# Designing a minibinder against a Halorhodospira host attachment protein

The surface this binder covers centers on an exposed β-strand of the host attachment protein from Halorhodospira. On one side lies a helix bearing aromatic side chains, and on the other a patch of charged residues. The 94-residue minibinder lays its second strand along the target's strand and its first helix over the charges.

Target sequence: MSKVWVVAADAARARVFSTEHRSGQSLQEVETWVNPELRIPAHELVTDRPGRIAESAGGGRHAMDPPTDVKEVESDRFARELVRWLEQAHQQRRFEHLVVAAAPHFLGQFRHHLGTGLKAAISHEVDKDVCHLERPEQVRKHLPDFLY

Starting binder: DEIPLFRVYVPNRGRGLLPYVRISRLGRRGDDDVDEDERARVIDEAIDAVTREALRSSADSDARVVVFDFRVRLFRRGGELRFEYSFRRLRDER

The predicted pose of the binder on its target:
């Protein structure tokens, strides 16, 4: 039986599920990635990381969110690091098949960073934002009947 | 003897902006009879709390990655599902 990983991601987090079943039953969430720049409000990080306040501008008077171009850069870097980690996990034989489910814009950023080895392991890409679905069974309903 | 529930990896942010914290779920807990949607929301809150603590507790490190174990306990108080956590720093990785 082959190990299948399912990655559900957006710019703020990635959730990684594992199953040994081609049918996708028994999904188990095994890893969570957090992009703190996009998930944790800047004011909760400010006291621990003063240099980042200067980059955010606005001094906390208006919006706590970073400017749009900073969000795009941080989202792209998150996608790159996620891809690099998945490449290493694949080289280590931690999975044989990968399903990627992501919001359309993030899926584009993810694809941009794919190398040929990991790309060949991807059996399905699902351009749906399913990262917010709380239970693995809910995520499974948005995936193909056979994961590879 | 007790299996940690979350293993948290914090890459070195001091040498450049690394945009992530990675959390491995390692522990097993028996499922309680808790509403699964309520449990998922509280776990999501716990992930945020664990992330903030790990970032704060690794801020002075020059290691490539700092690794923590977090134990997260769910419990009820006044009918509300809540969490508490404890943690230890396992190692600094080059």
């Amino acid at each position: 039986m082959s190990k299948v990983w399912v990655v559900a991601a957006d710019a703020a987090r990635a959730r990684v599920f594992s199953t040994e079943h081609r049918s996708g039953q028994s999904l188990q969430e095994v890893e969570t990635w957090v992009n703190p720049e996009l998930r944790i409000p800047a004011h909760e990080l400010v006291t621990d990381r003063p240099g980042r306040i200067a980059e955010s501008a606005g001094g906390g008077r208006h919006a706590m969110d970073p400017p749009t171009d900073v969000k795009e850069v941080e989202s792209d870097r998150f996608a790159r690091e996620l891809v690099r980690w998945l490449e290493q996990a694949h080289q280590q034989r931690r999975f044989e098949h990968l399903v990627v489910a992501a919001a359309p814009h993030f899926l584009g950023q993810f694809r941009h960073h794919l190398g040929t080895g990991l790309k060949a392991a991807i059996s399905h890409e699902v351009d749906k934002d399913v990262c917010h679905l709380e239970r693995p069974e809910q995520v499974r309903k948005h995936l193909p009947d056979f994961l590879y | 003897d007790e299996i940690p529930l979350f293993r948290v990896y914090v890459p070195n942010r001091g040498r450049g902006l690394l945009p992530y914290v990675r959390i491995s779920r390692l522990g097993r807990r028996g499922d309680d009879d808790v509403d699964e949607d309520e449990r998922a929301r509280v776990i999501d809150e716990a992930i945020d709390a664990v992330t903030r603590e790990a970032l704060r507790s690794s801020a002075d490190s020059d290691a490539r990655v700092v690794v923590f174990d977090f134990r997260v306990r769910l419990f009820r108080r006044g009918g509300e599902l809540r969490f508490e956590y404890s943690f230890r720093r396992l190692r600094d990785e080059r």

All structures and binding outcomes here come from a predictive model, not from experiment. Each variant is built on the best design so far and compared with it, and mutations always refer to the binder.

## The paired strands and the charged patch

What does V21M+S24G do in the binder's second strand? It is strongly disfavored by the calculation, which finds no reliable bound arrangement. V21 normally shares a backbone hydrogen bond with target V34, and S24 hydrogen-bonds to target E31. Trading a strand-friendly valine for methionine while adding a flexible glycine may loosen the pairing.

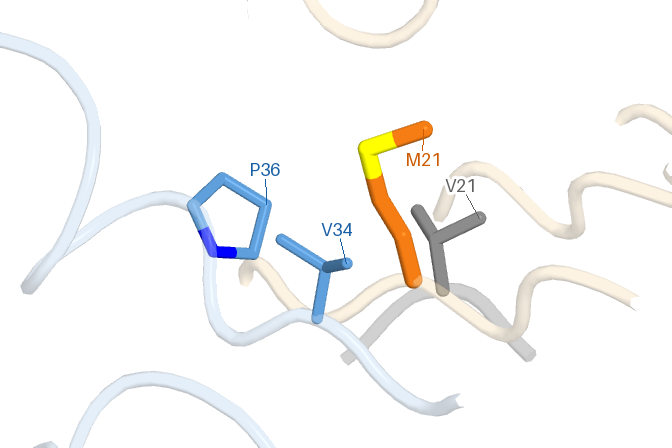
V21M near target V34 and P36, with the old side chain gray, the new one orange and target residues blue, as in all close-ups. These views use one predicted model apiece and draw its polar contacts as dashes; only those that persist from model to model count as bonds in the text.

Is there room for D48E in the first helix? Computed binding goes down sharply. The longer glutamate keeps the salt bridge to target R39, but the binder shifts and its D44 loses hold of that arginine. Extra reach may disturb the geometry, though the contacts hardly explain so large a drop.

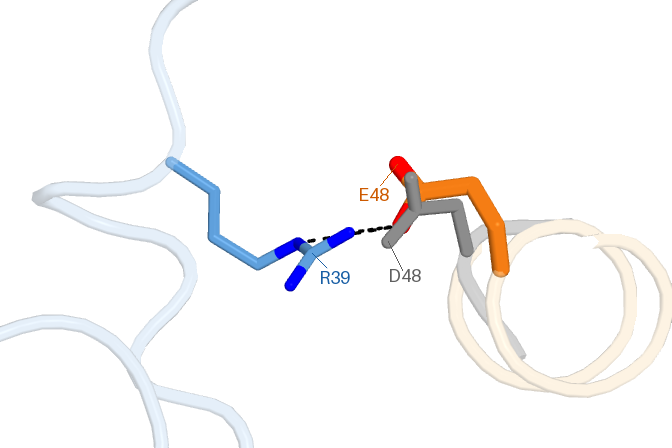
D48E beside target R39.

How does G14W+R25M fare, in a loop and the second strand? It is far inferior by the score. W14 finds target R52 as the binder shifts. M25 keeps the backbone bond to target V30 and lies against E29 and T32, but gives up arginine's salt bridge to E29. Either that loss or the stiffening of a glycine loop could contribute.

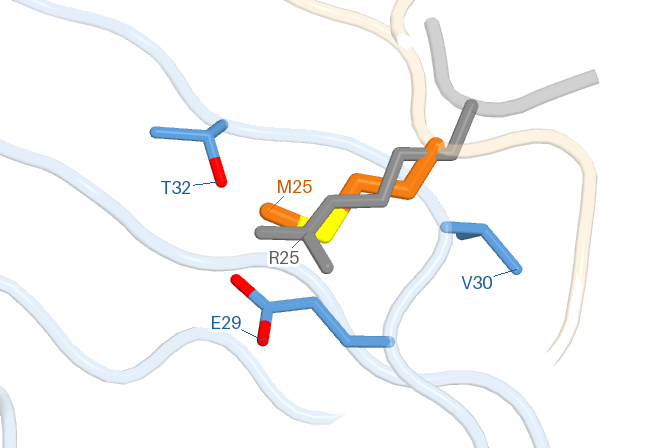
R25M with target E29, V30 and T32.

What about L17R+R22Q, in the same two regions? The pair is predicted to impair binding severely. R17 only grazes target E37. The shorter, neutral Q22 loses the salt bridge to target E31 and the contact with W85, while binder R25 loses its backbone bond to target V30, suggesting that the strands begin to separate.

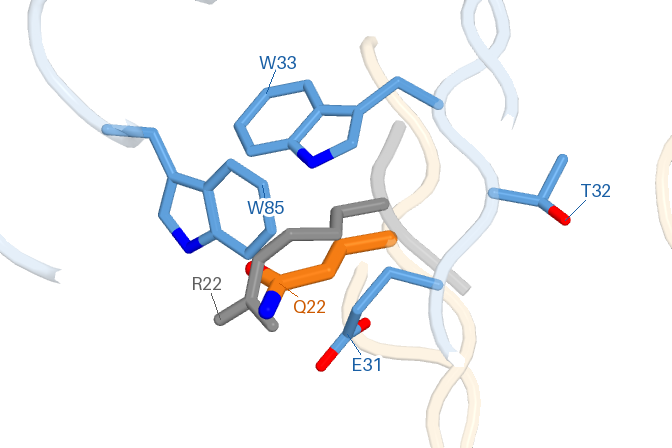
R22Q among target E31, T32, W33 and W85.

Can the strand and helix take I23T+E36R? The calculation heavily disfavors it and cannot place the binder with confidence. The original I23 pairs its backbone with target T32, and E36 forms a salt bridge with target R135. Threonine makes the strand less hydrophobic and arginine could repel R135, but their effects cannot be separated.

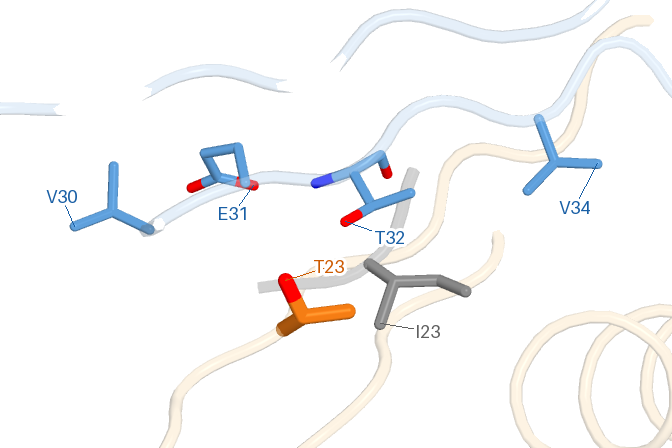
I23T, with the variant overlaid on the earlier design's pose, near target V30, E31, T32 and V34.

## The aromatic patch and the adjoining loop

What happens with Y20W, in the second strand? Computed binding goes up, and this becomes the best design so far. Tyrosine rests against target W33, F78 and E81. With a shift in pose, tryptophan keeps these partners, adds target R77 and hydrogen-bonds to N35. Its broader ring probably covers the patch more fully while supplying a well-placed donor.

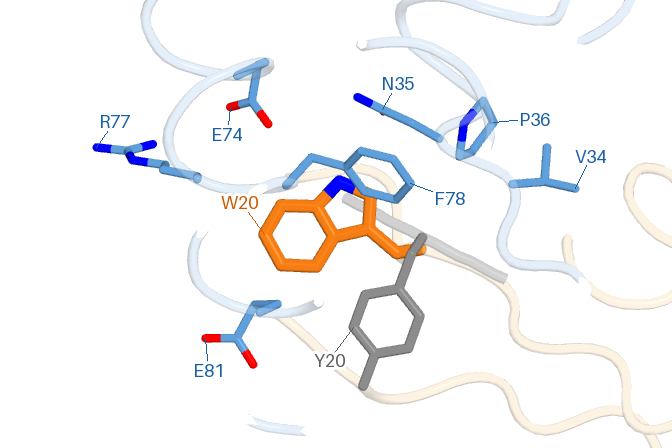
Y20W with target V34, N35, P36, E74, R77, F78 and E81.

And P19W, in the loop next door? It is much inferior by the score. Proline only brushes target V34 and P36, whereas tryptophan lies against target E74 and R77 in a shifted pose. Proline's value may lie in shaping the loop that leads into the strand.

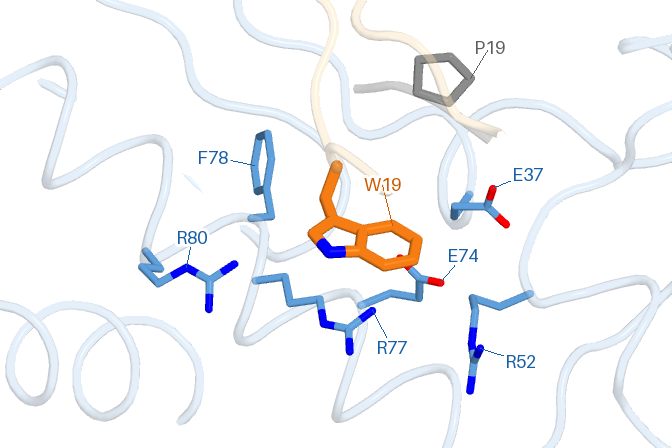
P19W, with the old binder overlaid on the new pose, near target E37, R52, E74, R77, F78 and R80.

Does L18R+R25W, in the loop and strand, change the picture? Computed binding stays about level, so neither mutation is kept. Leucine touches target P36 and E37, while R18 touches E37 and L45. W25 loses the salt bridge to target E29 but adds contact with E31 and a hydrogen bond to T32. Gains and losses may cancel.

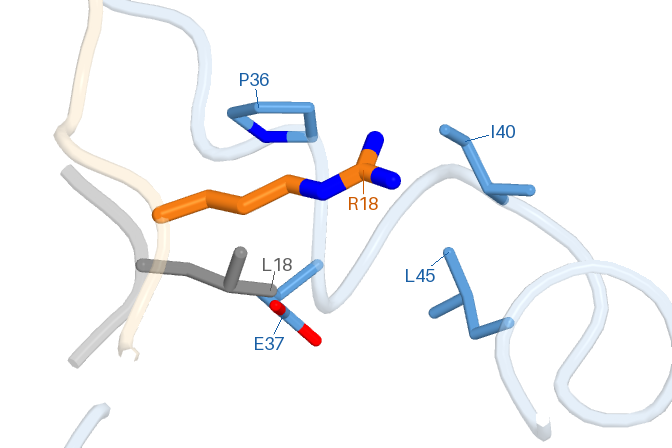
L18R near target P36, E37, I40 and L45.

What if L18R pairs with a helix mutation, as L18R+D44Q? This is predicted to impair binding. R18 forms a salt bridge with target E37 but leaves P36. Neutral Q44 replaces aspartate's salt bridges to target R13 and R39 with a hydrogen bond to R13, plausibly a poor trade beside so much positive charge.

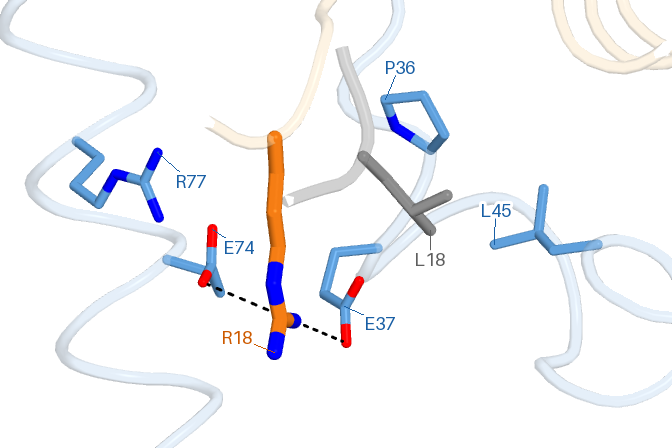
L18R with target P36, E37, L45, E74 and R77.

## Along the strands and across to the helix

How does R25W+D48R fare, spanning strand and helix? The calculation favors it, and both mutations are carried forward. W25 again lies along target E29, V30 and E31 and hydrogen-bonds to T32. R48 swaps a salt bridge for a like-charge contact with target R39, and binder W20 slips off target W33. The new tryptophan looks the likelier source of the gain, but no variant tests it alone.

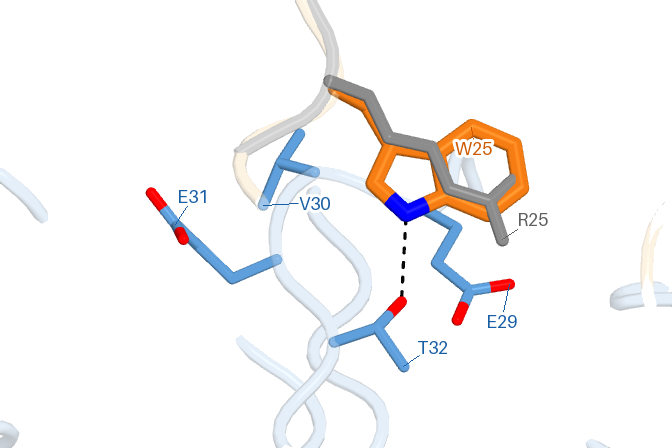
R25W along target E29, V30, E31 and T32.

What does P19F+V21R do where loop meets strand? Computed binding falls steeply, with no dependable pose. The mutations remove the proline beside target P36 and the valine paired with target V34. Each position has figured in an earlier large drop, so both may help set the local backbone shape.

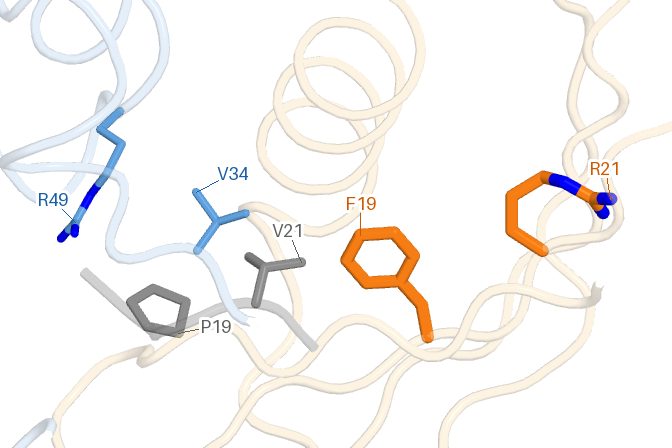
V21R and P19F, with the variant overlaid on the earlier design's pose, near target V34 and R49.

What comes of P11L+R48D, in the first strand and the helix? It is superior by the score and becomes the best design so far. Proline has no lasting target contact, but leucine reaches target W33, and binder W20 returns to that ring. The restored D48 regains its salt bridge to target R39. Added hydrophobic contact and matched charge may both help, although binder T51 and R52 lose some packing.

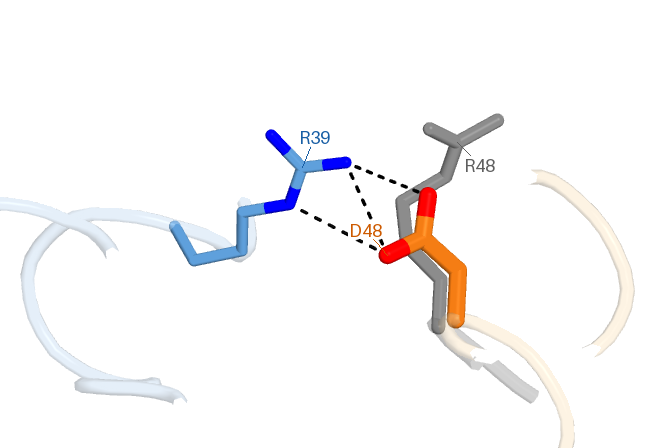
R48D beside target R39.

## The rim of the interface

How is R13M+L55Y received, in the loop and helix? It is predicted to impair binding greatly. M13 trades a salt bridge with target E74 for contacts with R77 and E81. Y55 leaves target P36 for I40, L45 and R49. The binder shifts, and its L18 and W20 lose target P36 and E81 respectively, so the new contacts may come at the expense of the established fit.

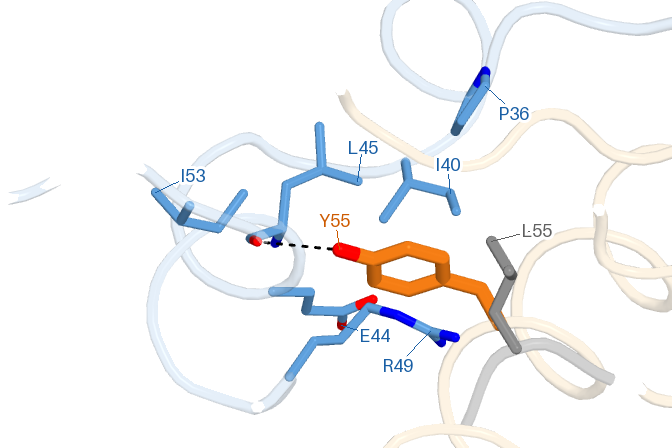
L55Y among target P36, I40, E44, L45, R49 and I53.

Does D37E+R41Q matter, early in the helix? The score is essentially unchanged, and the pair is not retained. Binder E37 preserves aspartate's salt bridge to target R135, and Q41 touches target E134 as arginine does. This edge seems tolerant of such exchanges.

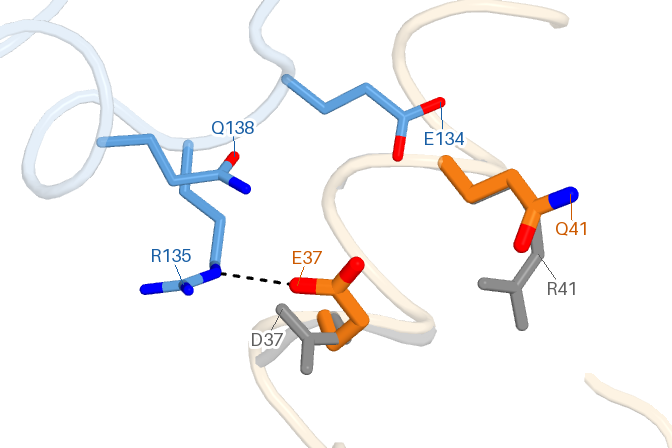
D37E and R41Q near target E134, R135 and Q138.

What about R22F+A40L, in the strand and helix? The calculation strongly disfavors it. F22 still touches target E31, W33 and W85, but cannot form the salt bridge to E31, and binder S24 loses its hydrogen bond there too. L40 meets target E134 and R135, as alanine does. Leaving E31 without polar partners is a plausible cost, though leucine's bulk may also matter.

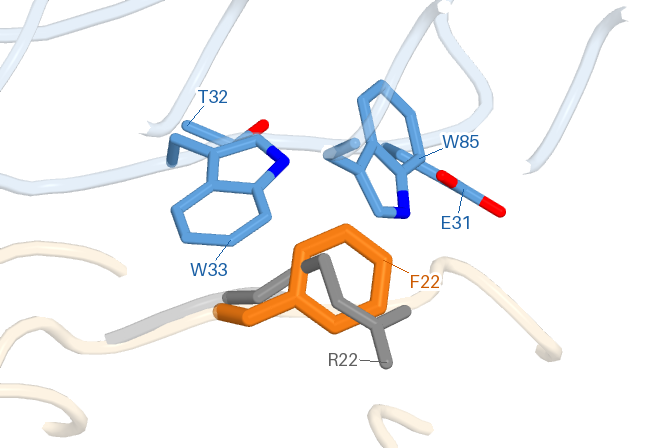
R22F with target E31, T32, W33 and W85.

Does A59V, farther along the helix, have an effect? Computed binding barely moves, and alanine stays. Neither side chain makes persistent contact with the target.

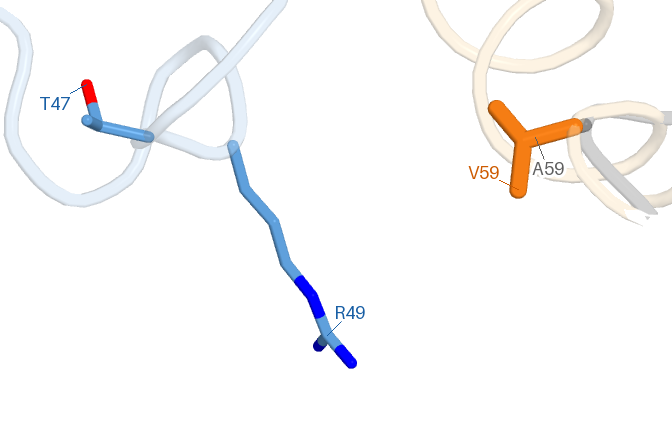
A59V with target T47 and R49.

## What this surface asks of a binder

The best design overall carries P11L+Y20W+R25W. It is far superior to the start by the score, and its interface is predicted with confidence.

Final binder: DEIPLFRVYVLNRGRGLLPWVRISWLGRRGDDDVDEDERARVIDEAIDAVTREALRSSADSDARVVVFDFRVRLFRRGGELRFEYSFRRLRDER

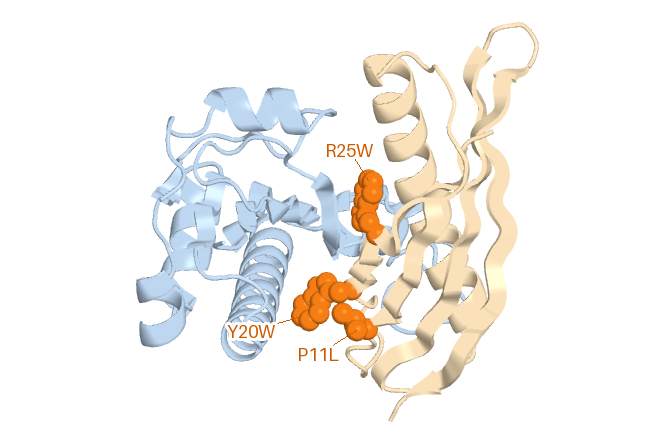
The final complex, with the target pale blue, the binder pale orange and side chains that differ from the start as orange spheres.

The predictions favor a binder strand whose positions 21, 23 and 25 pair with the backbone of target V34, T32 and V30, flanked by broad hydrophobic contacts. Tryptophan at 20, covering target W33 and F78 and touching N35, has the clearest support. Leucine at 11 against target W33 and tryptophan at 25 along E29 to E31 also appear suitable, though each arrives with another mutation.

Around this core, the favored design matches charges: binder R22 and S24 meet target E31, while binder D37, D44 and D48 meet target R135, R13 and R39. Binder L18 and L55 cover target P36.

The calculations argue against tryptophan in place of P19 and glutamate at 48. Paired mutations also counsel caution about replacing V21, weakening the strand at 23 or 24, or removing the charge at 22 or 44. Extra contacts alone do not ensure better predicted binding.